User: How can an antibody grip a site where greasy strand side chains lie among polar groups and charged loops? The target is a BON domain-containing protein from Anaerolineae, and the binder is an antibody Fv.

Target sequence: METNEYPNVYQIHIKGHLDEHRMRWFEGFTVLQHQNGETIISGEMDQAALHGVLNRIRDLGMVIISVKCLVIKGKSNTNGDSLGEPYE

Starting binder: VH: EVQLVESGGGLVQPGRSLKLSCLASGSGLDYYLFKWIRQAPGKGLEWVASIVWEFDFTYYADTVKGRFTISRDNARNTLYLQMTSLRSEDTALYYCAAANIVLPYDRLAFWGPGTVVTVSS VL: EIVLTQSPTTMAASPGEKVTLNCLASSSVSYITWYQQKSGASPKLWIYGKSNLASGVPNRFSGSGSGTSYSLAISSMEAEDVATYYCLHAYGSEYQTFGAGTKLELK

Co-folded model of the target and the binder:
């Protein structure tokens, strides 16, 4: 059963780094680049946004290590400072 | 929501070592970036080190590279800052702070009260 | 490395005055985050992503700017706004730079 009424949180793990120009293509997402040569892109995405992000990564010729969907258990009544706690 | 409490500060001589702890209360720590940020007496805020809990990605300010190590212990929900070769300029109040990495923009929404480190001969 | 220069270093304002605090980056950045720190307290997230107010921040505060020049404004100064305000930039998690702060006092 899919829970499509709310955006899921996705984490996309890729090989390589984005330069400043390329990072602007992912504005609105958290982009964490590590000296081991890997990058994590995270954020809330509906299916259209997810496919858009994946297509952008493909267009850049970068290798996807993993795509992880995080299930969010309820959302706190805060102005965007935190999300609900994910299930394991 | 994450609550943070630092400990382990104290008075130490230059050249010695000290290990700070930050206990993180809450679940879902995997989705958090944690930072050590220090404030010397009468001075501004200075970033020291960061760790991404899930991936163990670590980052260091140039002023502490090679001397300080940030780490975490999943079983104890505790973040550490191991400081070695301490200098007088490391004297500061050390804060532990956290940002949820799935939210846009770097937002350190959660801060501990800090622990004082004094490096003096 | 990006350097953030905050001006003025210290500012005094009377109740009801408009206040503007500036943060100048040494090269172009995409956003600046602002923190408020009252004497004896931990910093608090205040404004993020240029112009978004953190939870609990009064609507008299606003953020603006682009490129190298960013500002925090208070439309009408109140006594509770007395604090030091810091701007921060964190580029790709590899460089994280605070400005030196602007101390805002009541005149």
């Amino acid at each position: 059963m899919e829970t499509n009424e709310y955006p899921n949180v996705y984490q996309i793990h890729i090989k390589g780094h984005l330069d400043e120009h390329r990072m602007r293509w992912f504005e609105g997402f958290t982009v964490l680049q590590h000296q081991n040569g890997e990058t994590i892109i995270s954020g809330e995405m509906d299916q259209a946004a997810l496919h858009g992000v994946l297509n952008r990564i493909r267009d850049l010729g970068m290798v996807i290590i993993s795509v992880k969907c995080l299930v969010i258990k309820g959302k706190s009544n805060t102005n965007g400072d935190s999300l609900g706690e994910p299930y394991e | 929501e994450v609550q943070l409490v630092e400990s382990g500060g104290g008075l130490v001589q230059p050249g010695r070592s000290l290990k700070l702890s930050c206990l993180a209360s809450g679940s879902g720590l995997d989705y958090y970036l944690f930072k050590w940020i220090r404030q010397a007496p009468g001075k501004g805020l200075e970033w020291v080190a960061s760790i991404v809990w899930e991936f163990d990605f670590t980052y260091y300010a140039d002023t502490v590279k090679g001397r300080f190590t940030i780490s975490r212990d999943n079983a104890r929900n505790t973040l550490y800052l191991q400081m070695t070769s301490l200098r007088s300029e490391d004297t500061a109040l050390y804060y532990c702070a956290a940002a949820n990495i799935v939210l846009p923009y770097d937002r350190l929404a959660f801060w501990g009260p800090g622990t004082v480190v004094t490096v003096s001969s | 490395e990006i350097v953030l220069t905050q001006s003025p270093t210290t500012m005094a304002a009377s109740p009801g005055e408009k206040v503007t605090l500036n943060c100048l980056a040494s090269s172009s950045v995409s956003y600046i985050t602002w923190y408020q720190q009252k004497s004896g307290a931990s910093p608090k997230l205040w404004i993020y992503g240029k112009s978004n107010l953190a939870s609990g921040v009064p609507n008299r505060f606003s953020g603006s700017g682009s490129g190298t020049s960013y500002s925090l404004a208070i439309s009408s100064m109140e006594a509770e706004d007395v604090a030091t305000y810091y701007c921060l930039h964190a580029y790709g998690s590899e460089y994280q730079t605070f400005g030196a702060g602007t101390k805002l006092e009541l005149k």

Expert: It has to cover nonpolar surface while giving partners to the polar groups it buries. Every structure and binding effect described here is a computational prediction, not a measurement. Binder residues carry VH or VL, unlabelled residues are the target's, and numbering is sequential along each chain. The reference is the best design so far, initially the starting binder.

User: Does VH Tyr31Gly/Glu54Asp/Phe55Tyr with VL Ser93Thr compromise binding relative to the reference?

Expert: Yes, it is predicted to. VH Gly31 gives up packing on Leu70, and the shorter VH Asp54 loses the salt bridge to Lys68. VH Tyr55 stays on Ile40 and trades packing for a hydrogen bond at Gln11, while VL position 93 remains marginal. The pose shifts, and no single replacement can be blamed.

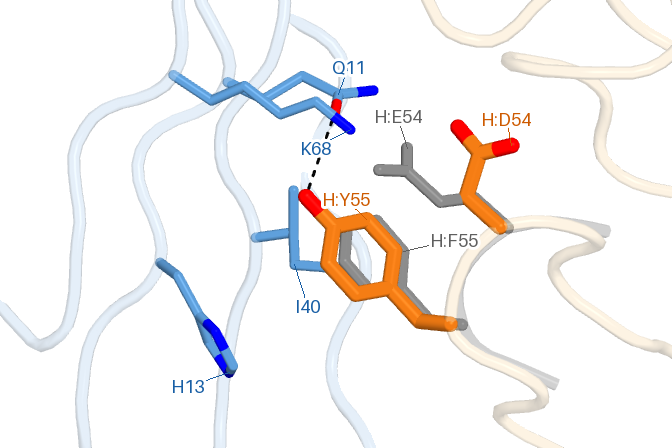
VH Phe55Tyr/Glu54Asp is shown near target Gln11, His13, Ile40 and Lys68, with old side chains gray, new ones orange and target residues blue. Each close-up shows one of several predicted models, with close polar atoms joined by dashes; only those that persist from model to model count as bonds in the text.

User: Is the VH Val102Ile variant worse at binding than the reference?

Expert: No, it is modelled as equivalent. Both branched side chains rest against Val9, and the extra carbon finds no new partner. Valine stays.

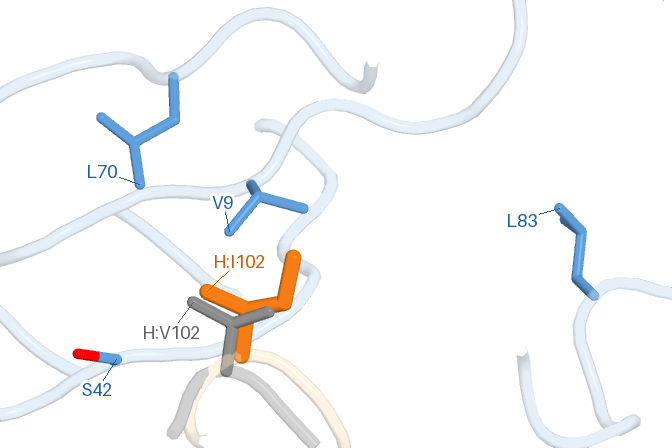
VH Val102Ile is shown with target Val9, Ser42, Leu70 and Leu83.

User: Should VH Glu54Asp/Tyr59Thr/Val102Ile/Leu103Gly bind worse than the reference?

Expert: Yes, it is expected to. In the reference, VH Glu54 pairs with Lys68, VH Tyr59 engages Gln33 and His34, VH Val102 meets Val9, and VH Leu103 makes a backbone hydrogen bond to Thr30. The variant cannot be placed reliably, so which contacts fail is unknown.

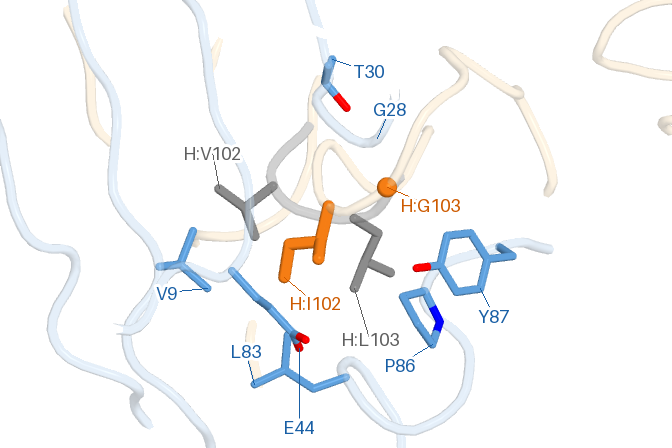
VH Val102Ile/Leu103Gly is shown with target Val9, Gly28, Thr30 and Leu83.

User: What happens to binding in the VH Val102Pro variant?

Expert: Predicted binding goes up. Proline keeps valine's contact with Val9 and also reaches Leu83. Its ring restricts the backbone, which may hold CDR-H3 in a useful shape that neither valine nor isoleucine enforces. This variant becomes the reference.

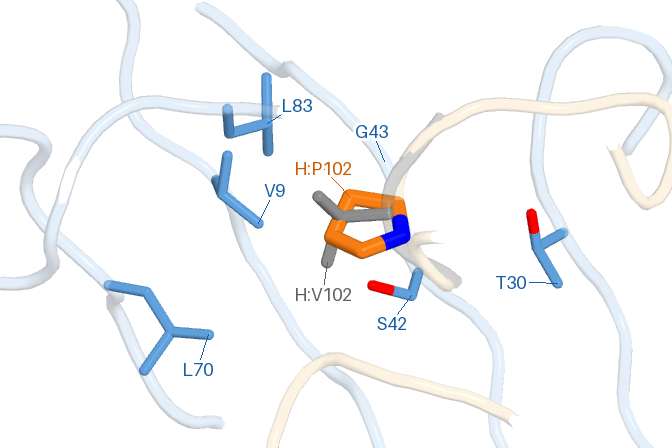
VH Val102Pro is shown with target Val9, Thr30 and Leu83.

User: Would VH Phe57Ser outcompete the reference for the target?

Expert: No, it is predicted to lose by a wide margin. The CDR-H2 phenylalanine lies against His34 and Ile40, whereas the serine variant has no dependable pose. A small polar group probably cannot cover that strand surface.

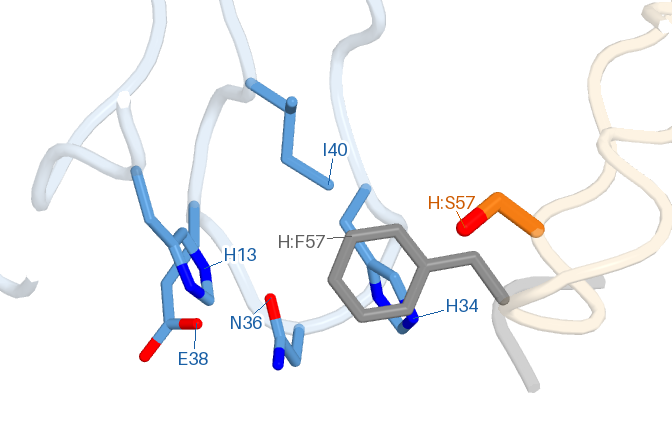
VH Phe57Ser is shown with target His34, Glu38 and Ile40.

User: Does VH Arg107Lys compromise binding?

Expert: Yes, severely, in the prediction. This CDR-H3 arginine hydrogen-bonds to the Gly80 backbone, but lysine only grazes Leu83. The pose moves, and hydrogen bonds disappear between VH Glu54 and Gln11, VH Tyr59 and Gln33, and VH Ile101 and Thr30. Positive charge alone seems insufficient, so arginine's reach or flat guanidinium group may matter.

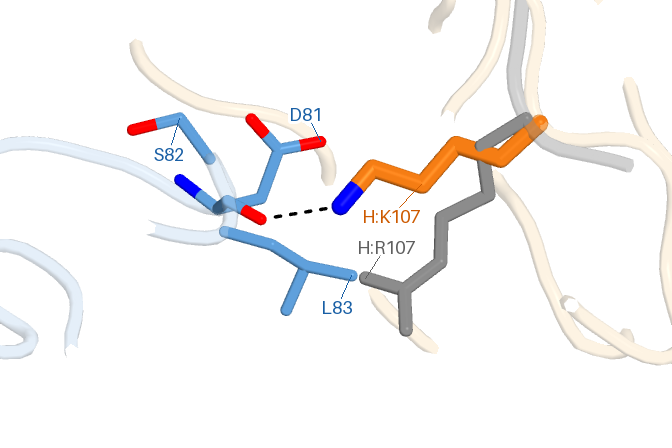
VH Arg107Lys is shown near target Asp81, Ser82 and Leu83, with the old binder laid onto the new pose.

User: Is VH Asn100Phe worse at binding than the reference?

Expert: No, it is computed to be better. Asparagine merely brushes Asp81 and Leu83, while phenylalanine settles against Ile72 and Leu83. Burying this nonpolar surface plausibly outweighs the packing lost between VH Pro102 and Leu83 and between VH Leu103 and Asp81. The replacement joins VH Pro102 in the reference.

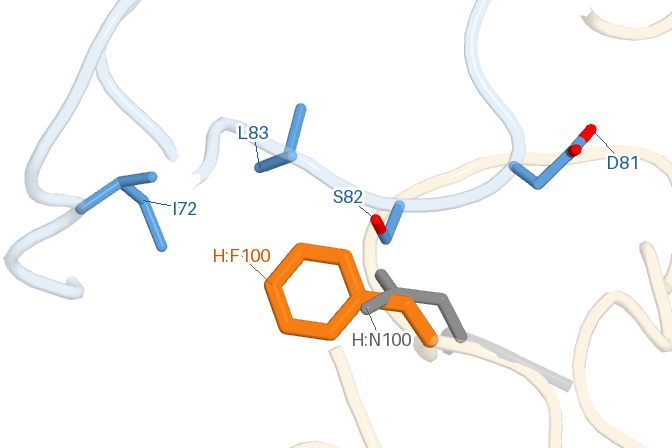
VH Asn100Phe is shown with target Ile72, Asp81 and Leu83.

User: Should VH Thr58Ser/Arg107Ser with VL Ser55Trp/Tyr91Ser bind worse than the reference?

Expert: Yes, predicted binding is far worse. VH Ser107 loses the Gly80 hydrogen bond, and VL Ser91 loses a faint touch on Glu20. VH Ser58 preserves the backbone bond to His34, and VL Trp55 exchanges a glancing contact with Asp81 for packing on Glu85. The earlier lysine result makes the missing arginine a suspect, though this variant does not isolate it.

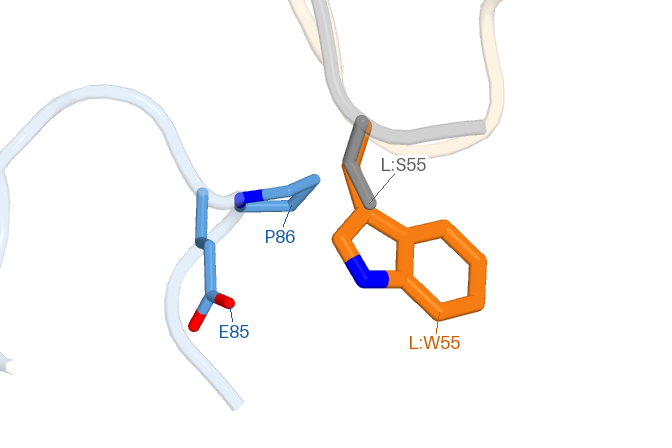
VL Ser55Trp is shown near target Glu85 and Pro86, with the old binder laid onto the new pose.

User: What happens to binding with VL Gly92Ser?

Expert: It is predicted to stay put. The CDR-L3 glycine skims Val31, Leu32 and Gln33, and serine skims Met23 and Val31. A shifted pose brings VH Tyr32 onto Pro86 and VL Tyr48 onto Asp81 without evident benefit, so glycine stays.

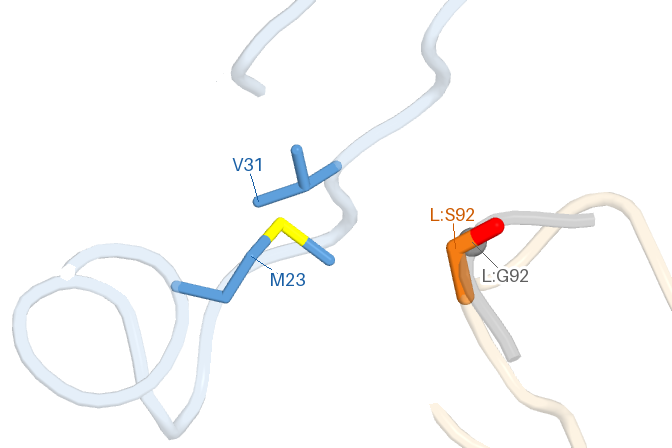
VL Gly92Ser is shown with target Met23 and Val31.

User: Would VH Tyr31Phe/Tyr59Ala/Ala109Pro with VL Ser93Arg outcompete the reference?

Expert: No, it is expected to lose heavily. VH Ala59 forfeits tyrosine's hydrogen bond to the Gln33 backbone and its packing on Gln33 and His34, and VH Pro109 leaves Asp81. VH Phe31 keeps Leu70 and adds Lys68, while VL Arg93 reaches Thr30. As the pose shifts, VH Glu54 and VH Phe55 lose their Gln11 contacts, and VH Phe100 loses Ile72. Removing VH Tyr59 is one plausible cause among several.

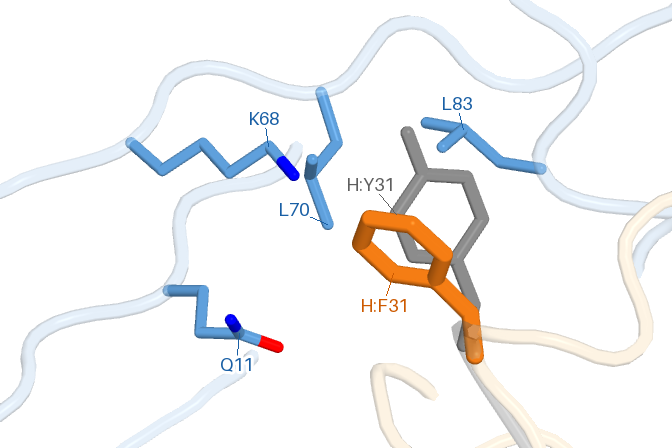
VH Tyr31Phe is shown with target Gln11, Lys68 and Leu70.

User: Does VH Phe57Trp/Leu103Lys with VL Gly92Ala/Ser93Asp compromise binding?

Expert: No, it is a predicted improvement. VH Trp57 extends packing from His34 and Ile40 to Glu38 and Thr39. VH Lys103 retains leucine's Thr30 and Leu83 contacts, adding a salt bridge to Asp81 and a hydrogen bond to the Leu83 backbone. Its greasy stem and charged tip appear to suit that mixed loop.

Where contacts were faint, VL Ala92 packs against Gln33 and bonds to it backbone to backbone, and VL Asp93 leans on Leu32. VH Phe55 leaves Gln11, and VH Thr58 loses its His34 bond. All four replacements enter the reference, with the credit undivided.

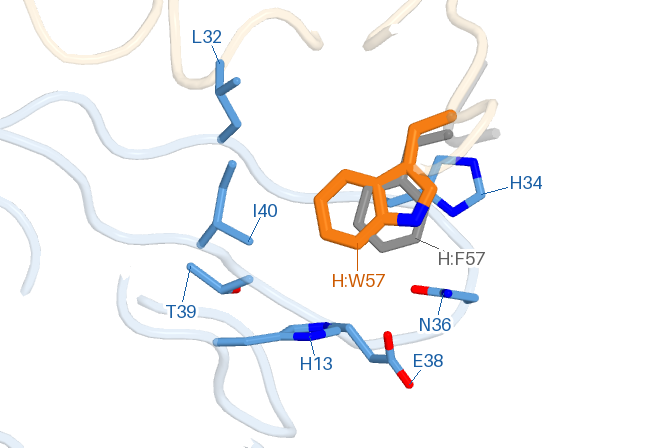
VH Phe57Trp is shown with target His34, Glu38, Thr39 and Ile40.

User: Is VH Tyr32Phe worse at binding than this reference?

Expert: No, it is computed to be equivalent. The CDR-H1 tyrosine hardly reaches Pro86, and phenylalanine has no lasting contact, suggesting that the hydroxyl contributes little. VL Tyr91 gains a hydrogen bond to the Leu18 backbone, but the reference stands.

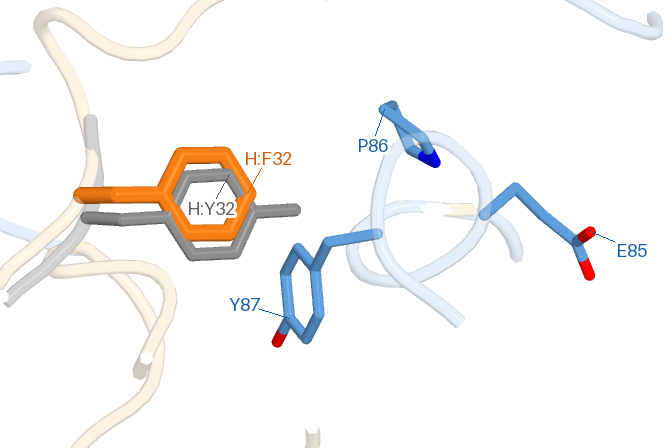
VH Tyr32Phe is shown with target Glu85, Pro86 and Tyr87.

User: Should VH Thr58Asn bind worse than the reference?

Expert: No, predicted binding is about the same. Asparagine turns a light touch on His34 back into a backbone hydrogen bond, which apparently brings little net gain. Threonine stays.

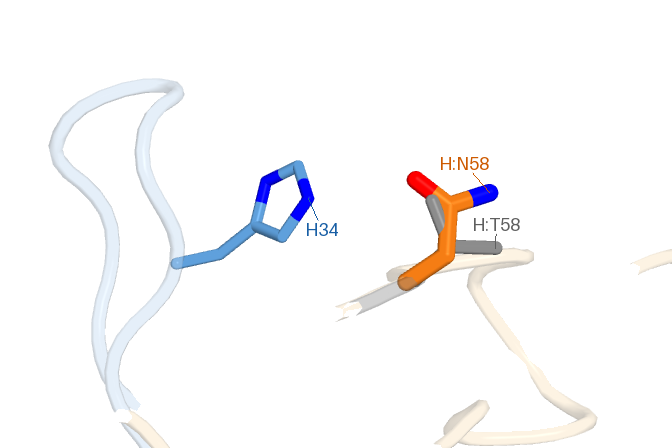
VH Thr58Asn is shown with target His34.

User: What happens to binding with VH Ile101Phe?

Expert: It is expected to go down. Isoleucine nestles against Thr30 and Leu32; phenylalanine keeps the backbone bond to Thr30 and packs against Gln11, Leu32 and Ser42. VH Val52 and VH Trp57 also gain Leu32, and VH Phe55 regains Gln11. These contacts do not readily explain the decline, though the lost Thr30 packing may contribute.

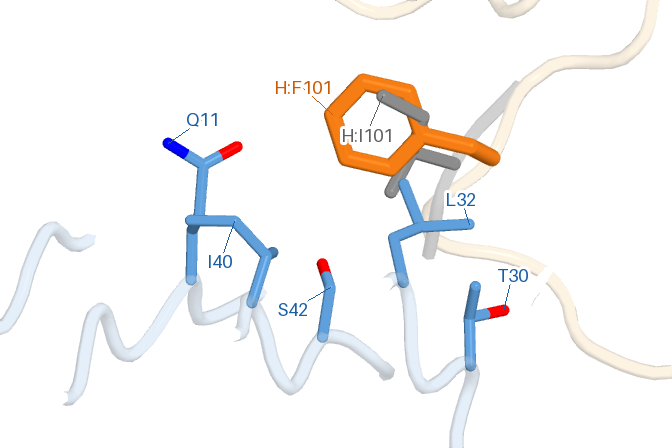
VH Ile101Phe is shown with target Gln11, Thr30, Leu32 and Ser42.

User: Would VH Trp57Phe outcompete the reference?

Expert: No, it is predicted to lose. Phenylalanine holds His34, Glu38 and Ile40 but misses Thr39, although VH Thr58 recovers its His34 bond. This reversal isolates a benefit from tryptophan, probably broader coverage of the strands, which also fits serine's poor showing.

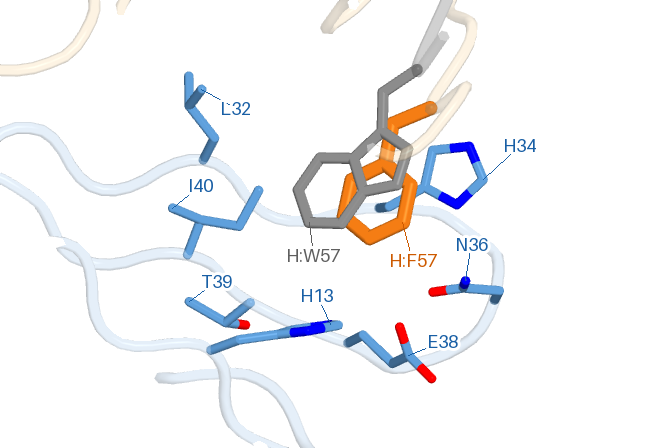
VH Trp57Phe is shown with target His34, Glu38, Thr39 and Ile40.

User: Does VH Phe55Leu compromise binding?

Expert: No, it matches the reference in the prediction. Phenylalanine touches His13 and Ile40, and leucine keeps only Ile40. Nonpolar contact there may suffice without a ring. Phenylalanine stays.

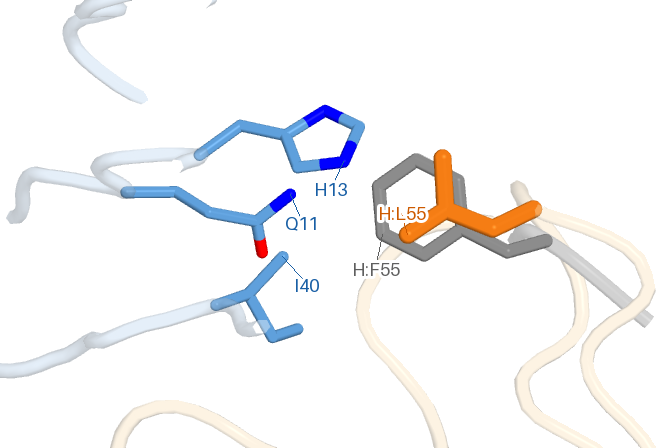
VH Phe55Leu is shown with target Gln11, His13 and Ile40.

User: Is VL Ser55Ile worse at binding than the reference?

Expert: No, it is modelled as equivalent. Neither side chain at this CDR-L2 position makes a persistent target contact, so the added nonpolar surface seems to go unused. Serine stays.

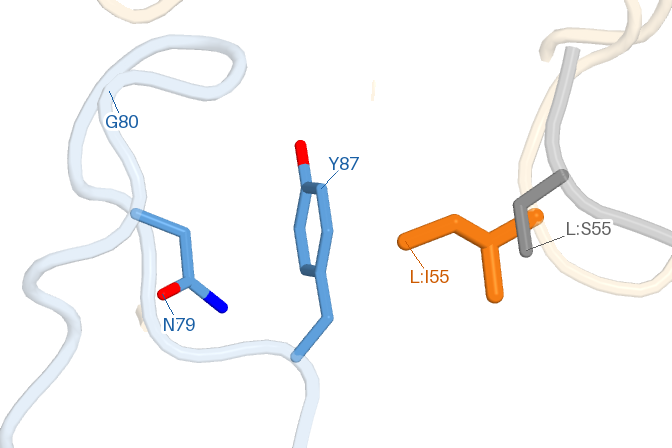
VL Ser55Ile is shown with target Asn79, Gly80 and Tyr87.

User: Should VH Tyr31Phe/Phe100Ser/Lys103Leu with VL Ala92Gly bind worse than the reference?

Expert: Yes, it is predicted to. VH Ser100 only brushes Leu83, where phenylalanine covers Leu83 and Pro86. VH Leu103 packs along Asp81 to Leu83 but lacks lysine's salt bridge and Leu83 hydrogen bond, and VL Gly92 loses the Gln33 bond. VH Phe31 keeps Leu70. New contacts from VH Arg107 to Gly80 and VH Phe110 to Ser82 apparently cannot compensate, and the individual costs remain unresolved.

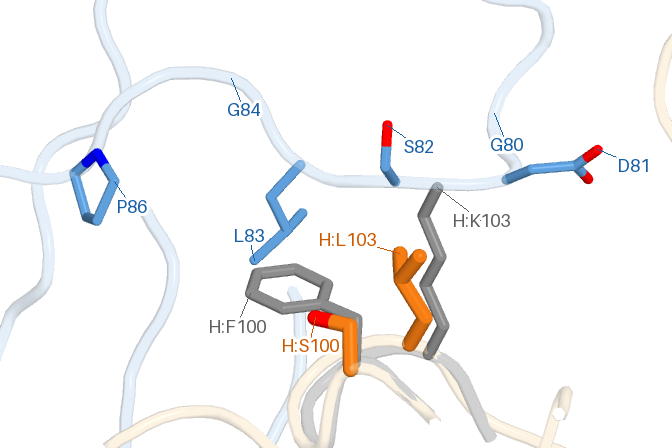
VH Lys103Leu/Phe100Ser is shown with target Asp81, Ser82, Leu83 and Pro86.

User: Which design is best overall?

Expert: The one carrying VH Phe57Trp/Asn100Phe/Val102Pro/Leu103Lys and VL Gly92Ala/Ser93Asp. It has a confidently modelled interface and is predicted to bind far better than the start.

Final sequence: VH: EVQLVESGGGLVQPGRSLKLSCLASGSGLDYYLFKWIRQAPGKGLEWVASIVWEFDWTYYADTVKGRFTISRDNARNTLYLQMTSLRSEDTALYYCAAAFIPKPYDRLAFWGPGTVVTVSS VL: EIVLTQSPTTMAASPGEKVTLNCLASSSVSYITWYQQKSGASPKLWIYGKSNLASGVPNRFSGSGSGTSYSLAISSMEAEDVATYYCLHAYADEYQTFGAGTKLELK

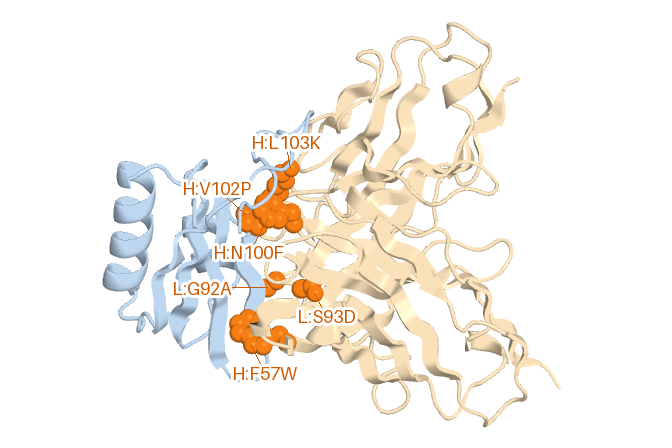
The whole final complex is shown with the target pale blue, the binder pale orange and side chains that differ from the start as orange spheres.

User: What does this target want from a binder?

Expert: The predictions favor nonpolar cover from CDR-H2 and CDR-H3, supported by hydrogen bonds. Single replacements support tryptophan at VH 57 over His34 and Ile40, phenylalanine at VH 100 against Leu83, proline at VH 102 beside Val9, and isoleucine at VH 101 on Thr30 and Leu32. They also favor arginine at VH 107, although its Gly80 bond is absent from the final model.

Lysine at VH 103 near Asp81, alanine at VL 92 and aspartate at VL 93 are supported only in combination. The same holds for keeping an aromatic ring at VH 31 on Leu70, glutamate at VH 54 for Lys68, and tyrosine at VH 59 along Gln33 and His34. VH 32, 55 and 58 and VL 55 tolerate the single replacements tried.

The predictions disfavor shrinking VH 57, enlarging VH 101 to phenylalanine, and treating lysine as a substitute for VH Arg107. Extra contacts alone do not ensure better predicted binding.